Client: The site on my target, an FHA domain-containing protein, mixes hydrophobic side chains with charged groups and exposed backbone. How can a helical minibinder cover the greasy parts while satisfying the polar ones?

Target sequence: MTTPAPLFLTLGTTRVRVTKSPTIVGRHWTADIRLPLADVSRRHCELLWKNDQWTVRDLESLNGTSVNENQINKEIPLQEGDILRIGSFALHVAFAAEEEGE

Starting binder: DEDELERYLRILLREAPEAVKEMKEKIKKLKDKKAREKAERNVESFEEFLKELRKMLREGRKPKYYNESHVFALQIILIAKEKLLSQ

A model of the two together, with the target as the first chain:
């Protein structure tokens, strides 16, 4: 068992740190990362640390989950710089924190 | 720093309701039915989230339910307002 490496999801100048596996992304208060958007399902997708990498899988969301413009139909690994799309919002995947406000 | 997170959260909690108010005013002026309905659904979701977060803070249970993801969610509301107003 390995300790999860840092994962950040970034939108514009704001970001959120993924701190645990599994992490649920969704609109509902039970999600670990909340996206309060109408086109995001209550439990939309799941981020998992497996085999020394972060993966994402769709949780049968209404509008689907895409990585780099490809709607996913299975659990896939995330790479630095990937674009994770959840509903109408695109989140950038990063594995290192970057300074803001230079 | 938990004090800095809470301070930032409270600033955004003052700004987000104003952003929703601005969105509601813009929605009244939108002529495209689909765009208006989409914006209305998002505003409803934003209002539900804000009501829930304010209730959590009023009840004094802050450490249990708020963190960076709530700040992130509030910032999404502000971004959504900017996108709507630019149309």

Consultant: The starting design uses its second and third helices. Binder Phe46, Phe49, Phe72 and Ile76 supply hydrophobic packing, while Asn42, Ser45, Glu68 and Ser69 hydrogen-bond to target backbone. All structures and binding effects here are computed, and none has been checked by experiment.

Client: What does I79V do to this binder?

Consultant: Predicted binding is sharply reduced. Ile79, on the third helix, rests against Leu11 in a target strand. Valine is one carbon shorter and makes no lasting contact, so reach probably matters here.

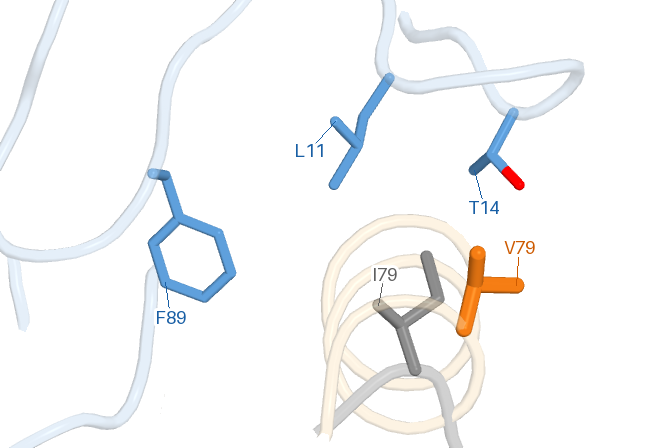
I79V near target Leu11, Thr14 and Phe89, with the old side chain gray, the new one orange and target residues blue. Each close-up shows one of several predicted models, with close polar atoms joined by dashes; only those that persist from model to model count as bonds in the text.

Client: What about Y8E+L9V+S45A+E82K?

Consultant: Predicted binding is essentially unchanged, and the starting design remains the current lead. Binder positions 8, 9 and 82 have no stable target contact before or after. Position 45, on the second helix, trades a hydrogen bond to target Pro36's backbone for packing against Leu37. Binder Ile76 gains target Leu35, while Gln75 loses its hydrogen bond to target Thr14. These shifts may offset one another.

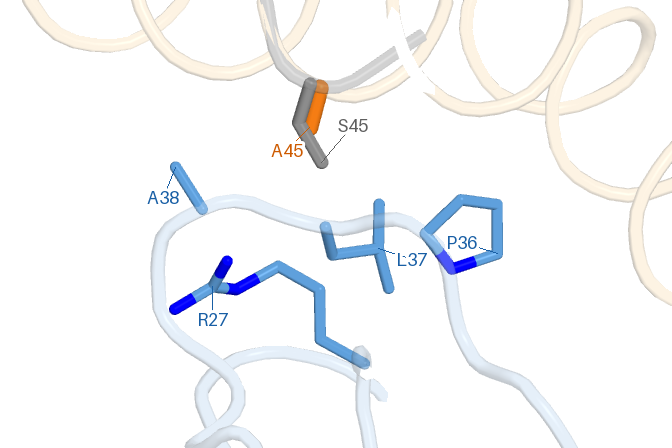
S45A with target Arg27, Pro36, Leu37 and Ala38.

Client: And S69N?

Consultant: It greatly reduces predicted binding. Ser69, on the third helix, hydrogen-bonds to the backbone of target Asp32, but with asparagine no reliable complex emerges. The larger amide may not fit so close to that loop.

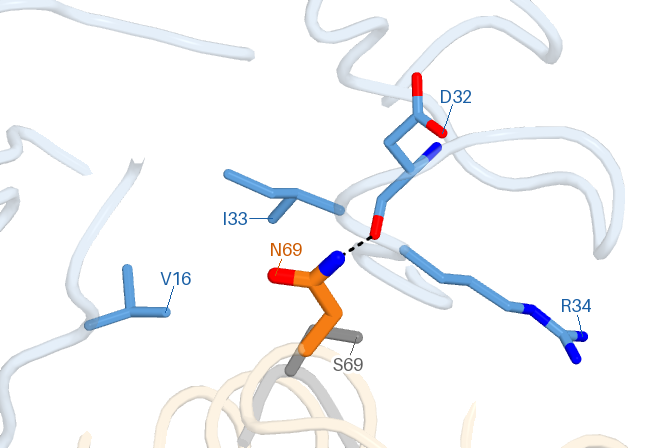
S69N with target Val16, Asp32, Ile33 and Arg34.

Client: How does S45F+F46I+E52Y+Q75S fare?

Consultant: Predicted binding is much reduced. Binder Phe45 lies against target Arg27, Pro36 and Ala38, but Ile46 only grazes Pro36, where phenylalanine covered both Pro36 and Leu37. Binder Tyr52 gives up glutamate's salt bridge to target Arg34 and its packing on Trp29, and Ser75 drops the hydrogen bond to target Thr14. Any of these losses could contribute.

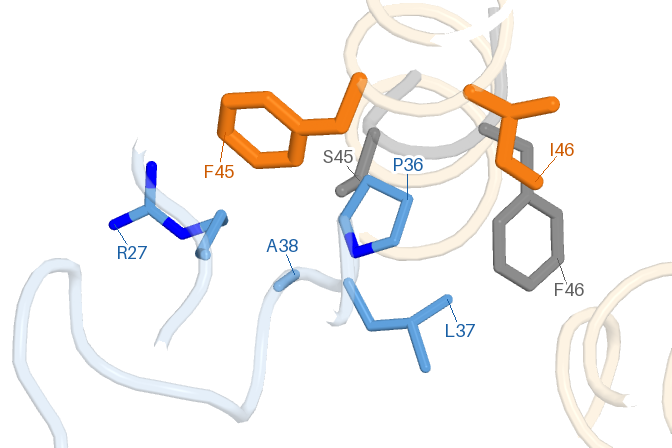
S45F+F46I with target Arg27, Pro36, Leu37 and Ala38.

Client: What happens with A80M?

Consultant: Predicted binding is improved, making this variant the current lead. Ala80, on the third helix, has no lasting target contact, whereas methionine reaches target Leu37 and Phe89. Its long, flexible, nonpolar side chain plausibly covers hydrophobic surface that alanine leaves open. Binder Glu68 and His70 also gain packing on target Val16 and Arg34, respectively, although Phe72 loses target Leu11.

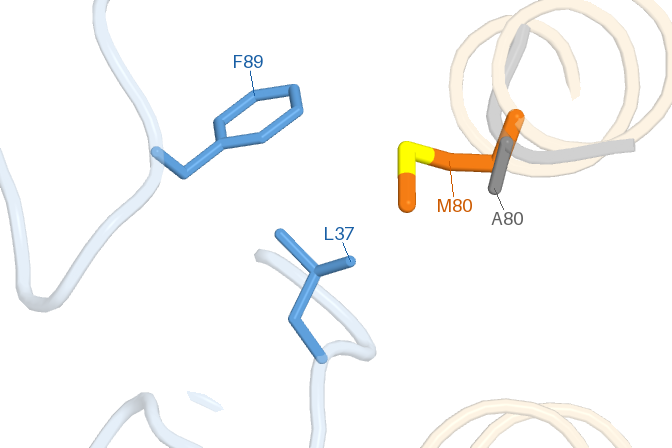
A80M with target Leu37 and Phe89.

Client: Starting from there, what about S45M+F72L+Q75N+M80F?

Consultant: There is a large reduction in predicted binding. Binder Phe80 loses methionine's hold on target Leu37 and Phe89, suggesting that hydrophobicity needs the right shape. Leu72 still touches the target strands, now including Leu11, but releases Arg15 and Leu35. Binder Asn75 keeps only the hydrogen bond to target Thr14, and Met45 swaps its backbone bond for packing. No single substitution can be blamed.

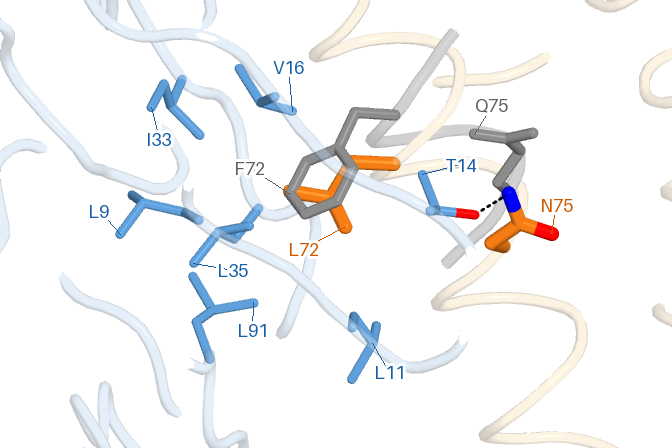
F72L+Q75N with target Leu11, Thr14, Val16, Leu35 and Leu91.

Client: And F49Y+E68F+H70M+I76V?

Consultant: Predicted binding is strongly reduced, with no trustworthy docked arrangement. In the current lead, Phe49 covers target Arg34 and Pro36, Glu68 forms a salt bridge with Arg17, His70 hydrogen-bonds to Arg34, and Ile76 meets Phe89. Removing polar partners for the arginines while altering the packing may be too disruptive.

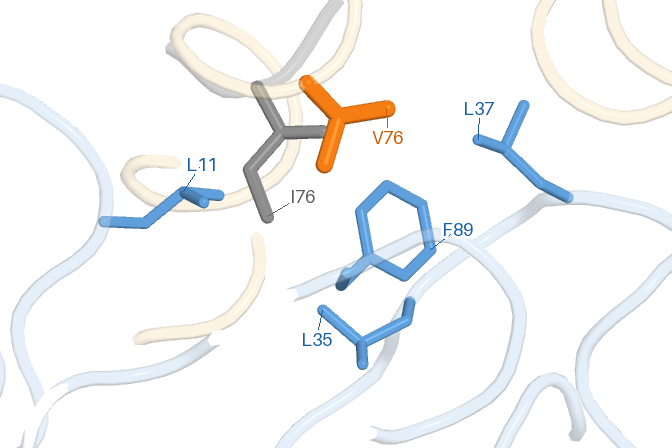
I76V with target Leu11, Leu35, Leu37 and Phe89.

Client: What of S45M+E48Q+S69K+F72W?

Consultant: This variant has greatly reduced predicted binding, and its placement is uncertain. Binder Ser45 and Ser69 normally bond to target backbone, Phe72 nestles against the target strands, and Glu48 has no persistent contact. Enlarging the serines and phenylalanine together could crowd the interface.

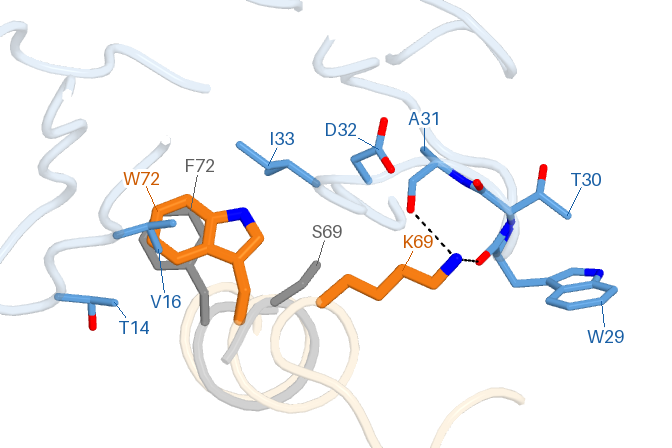
F72W+S69K with target Thr14, Val16, Trp29, Asp32 and Ile33.

Client: How about M80K?

Consultant: Predicted binding is heavily reduced. Lysine touches target Leu11 instead of Leu37 and Phe89, and binder Phe46 loses its packing on target Pro36 and Leu37. Lysine has length like methionine, but its charged tip probably suits this greasy patch poorly.

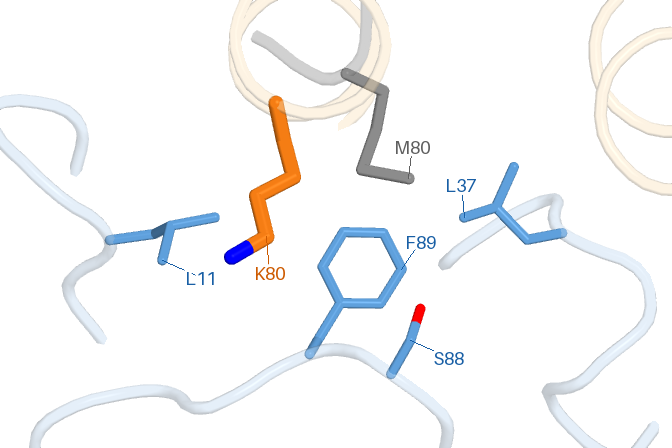
M80K with target Leu11, Leu37, Ser88 and Phe89.

Client: What does N42F+M56S+I79Y+M80P do?

Consultant: It reduces predicted binding severely and yields no dependable complex. Binder Asn42's side chain can hydrogen-bond to target Ala38's backbone, which phenylalanine's cannot. The variant also replaces Ile79 and Met80, both hydrophobic contacts, and Met56, which only brushes target Arg34. Proline may additionally distort the third helix.

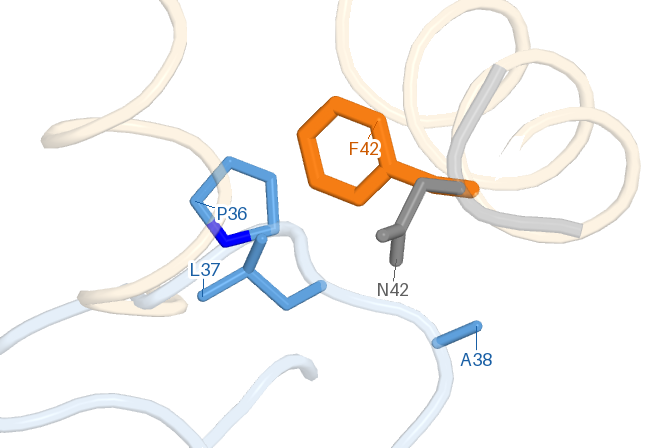
N42F, with the variant overlaid on the earlier design's pose, beside target Pro36, Leu37 and Ala38.

Client: And the charge reversal E68R?

Consultant: Predicted binding is reduced by a wide margin. Glu68, on the third helix, packs against target Val16 and engages Arg17 through both a salt bridge and a backbone hydrogen bond. Arginine abandons these and pairs with Glu102 at the target's C-terminus. Repulsion from Arg17 is a likely cause.

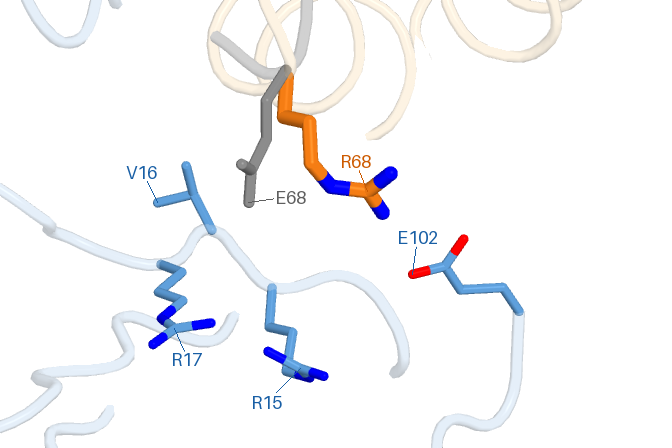
E68R with target Arg15, Val16, Arg17 and Glu102.

Client: Does F72H change anything?

Consultant: Predicted binding is drastically reduced, and no convincing pose remains. Binder Phe72 spans target Thr14, Arg15, Val16, Leu35 and Leu91. Histidine's smaller, more polar ring is presumably a poor match for that largely nonpolar surface.

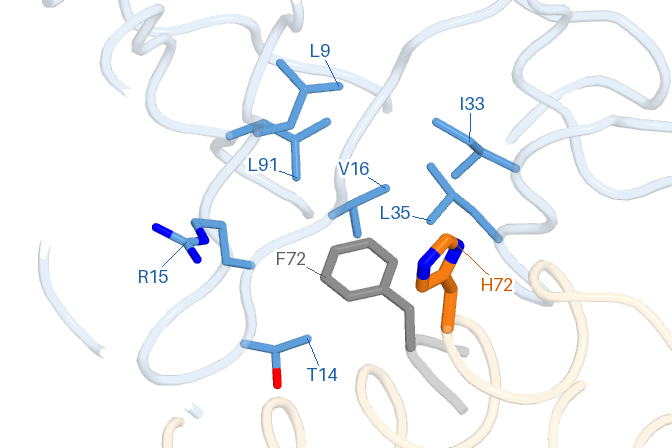
F72H with target Thr14, Arg15, Val16, Leu35 and Leu91.

Client: What about R41W+S45R+E52D+E68N?

Consultant: The reduction in predicted binding is large, with no settled pose to inspect. Binder Arg41 only skims target Ala38, but Ser45 bonds to the backbone of that loop, and Glu52 and Glu68 pair with target Arg34 and Arg17. Shortening one acid, neutralizing the other and adding bulk by the loop could each hurt.

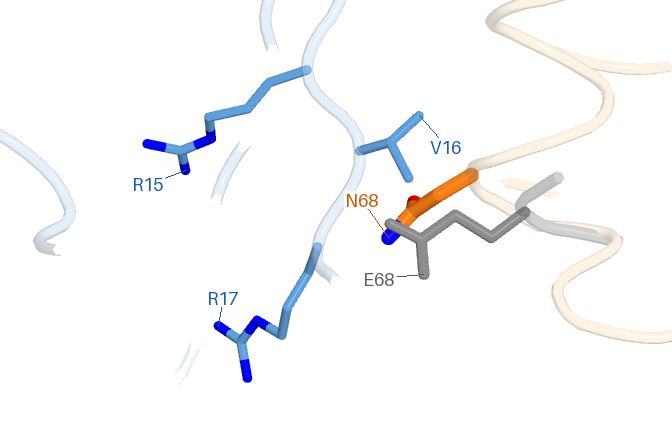
E68N with target Arg15, Val16 and Arg17.

Client: And A73T?

Consultant: Predicted binding is substantially reduced. Like alanine, threonine at this third-helix position touches target Pro36, and it adds a hydrogen bond to Arg34's backbone. However, binder Phe49 loses Pro36, Ser69 loses its bond to Arg34's backbone, and His70 stops packing on Arg34. The branched side chain may displace its neighbors.

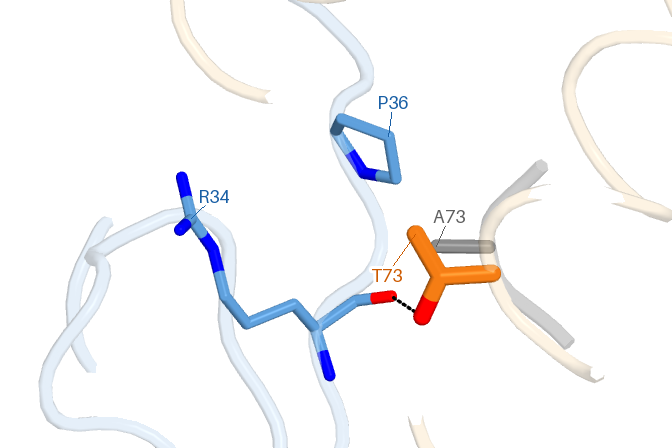
A73T with target Arg34 and Pro36.

Client: How does F49Y+H70Q+F72H+Q75S turn out?

Consultant: It shows much reduced predicted binding and cannot be placed reliably. The original binder residues contact target Arg34, Pro36 and the strand around Thr14. F72H is damaging enough alone, so this says little about the other substitutions.

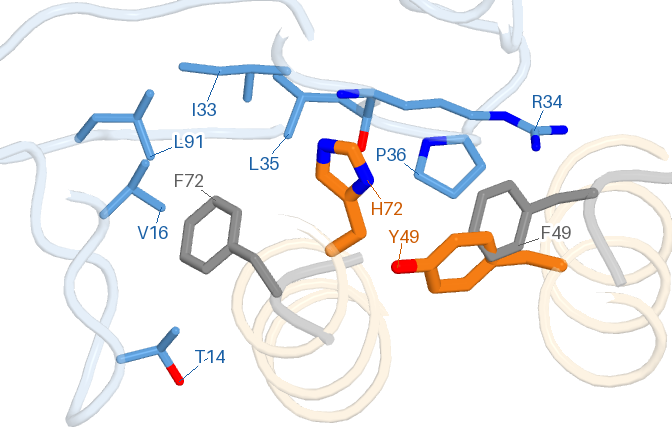
F72H+F49Y with target Thr14, Val16, Arg34, Leu35 and Pro36.

Client: What about E48F?

Consultant: Predicted binding is reduced, though less steeply. Neither side chain at this second-helix position contacts the target consistently. Binder His70 loses its packing on target Arg34, but the contacts offer no clear explanation.

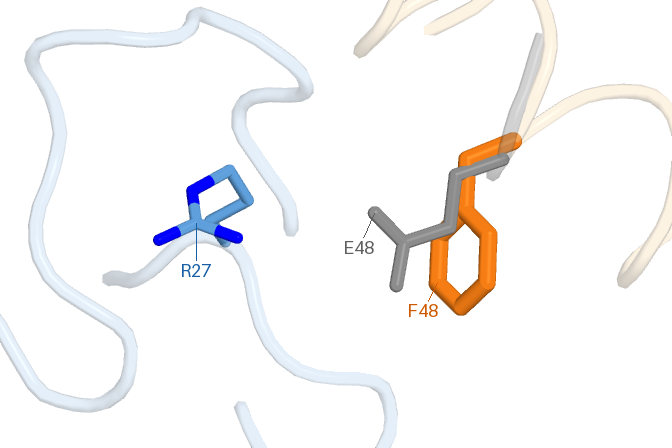
E48F with target Arg27.

Client: And N42W?

Consultant: Here predicted binding is sharply reduced. Tryptophan, on the second helix, reaches target Phe89 but forfeits the hydrogen bond to Ala38's backbone. Binder Met80 also loses target Leu37, and Glu68 its salt bridge to target Arg17. The bulky ring may shift the whole binder.

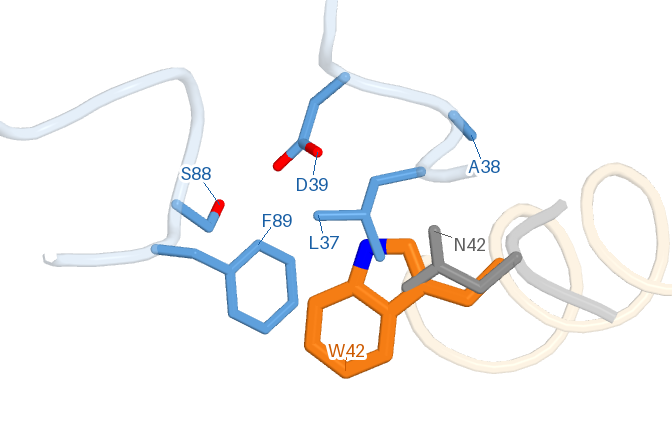
N42W with target Leu37, Ala38, Asp39 and Phe89.

Client: What does E44V+S45A+N67L+A73S do?

Consultant: It improves predicted binding and becomes the current lead, retaining Met80. Binder Ser73 keeps the contact with target Pro36 and bonds to Arg34's backbone, as threonine does but without the extra methyl. Ala45 exchanges its backbone bond for packing on target Leu37, while binder positions 44 and 67 still have no regular target contact. The gain comes despite binder Glu68 and Ser69 losing their bonds to the backbone of target Arg17 and Arg34, respectively. Ser73 is a plausible contributor, but no variant isolates it.

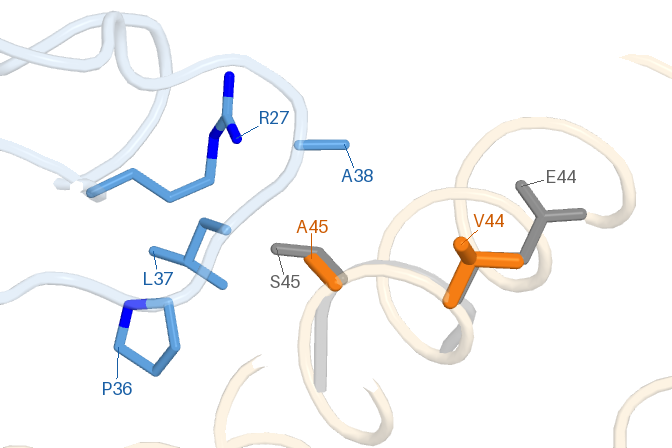
S45A+E44V with target Arg27, Pro36, Leu37 and Ala38.

Client: And S69N in this background?

Consultant: Predicted binding is again greatly reduced. Binder Ser69 still bonds to target Asp32's backbone, and asparagine again leaves no credible complex. The repetition supports a need for a small side chain here.

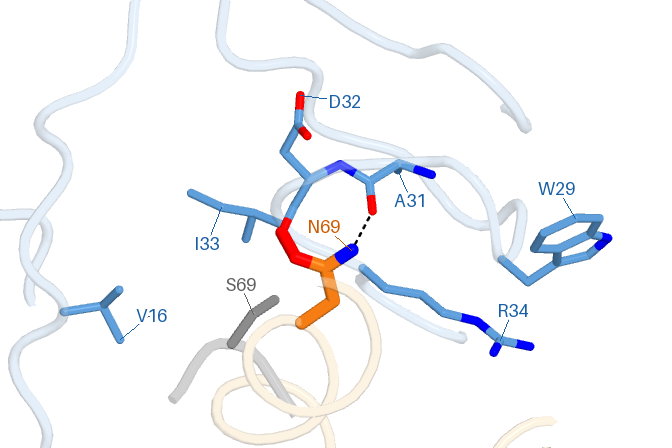
S69N with target Val16, Trp29, Asp32, Ile33 and Arg34.

Client: Which design comes out best overall?

Consultant: The one carrying E44V+S45A+N67L+A73S+A80M. Its predicted binding is greatly improved over the start, and its interface is modeled with confidence.

Final binder: DEDELERYLRILLREAPEAVKEMKEKIKKLKDKKAREKAERNVVAFEEFLKELRKMLREGRKPKYYLESHVFSLQIILIMKEKLLSQ

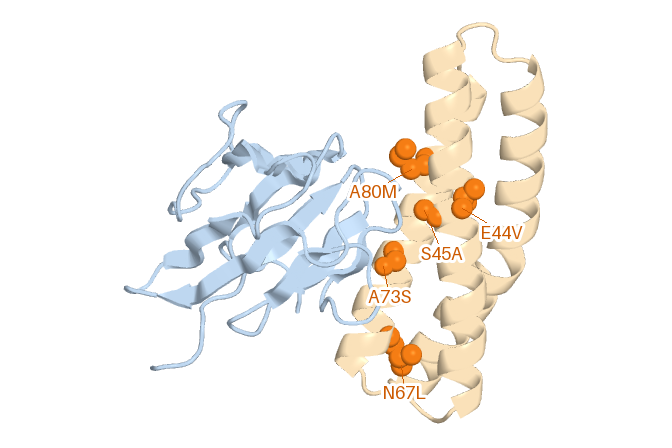
The final complex, with the target pale blue, the binder pale orange and side chains differing from the start as orange spheres.

Client: So what does this target want from a binder?

Consultant: The predictions favor well-fitted hydrophobic side chains: binder Phe72 against the target strands around Val16, Ile79 against Leu11, and Met80 across Leu37 and Phe89. Binder Phe46 and Phe49 cover target Pro36, and Ile76 meets Phe89, though these are only changed in combinations.

Near the target's backbone, they favor compact polar groups: binder Asn42 for Ala38, Ser69 for Asp32 and, less certainly, Ser73 for Arg34. Alanine appears acceptable at position 45. Glutamate is preferred to arginine at 68, and the best design keeps Glu52 paired with target Arg34 and Gln75 bonded to Thr14.

They argue against shortening Ile79, putting a polar ring at 72 or a positive charge at 80, and adding bulk at 42 or 69 or branching at 73. A new contact seems to help only when the surrounding fit survives.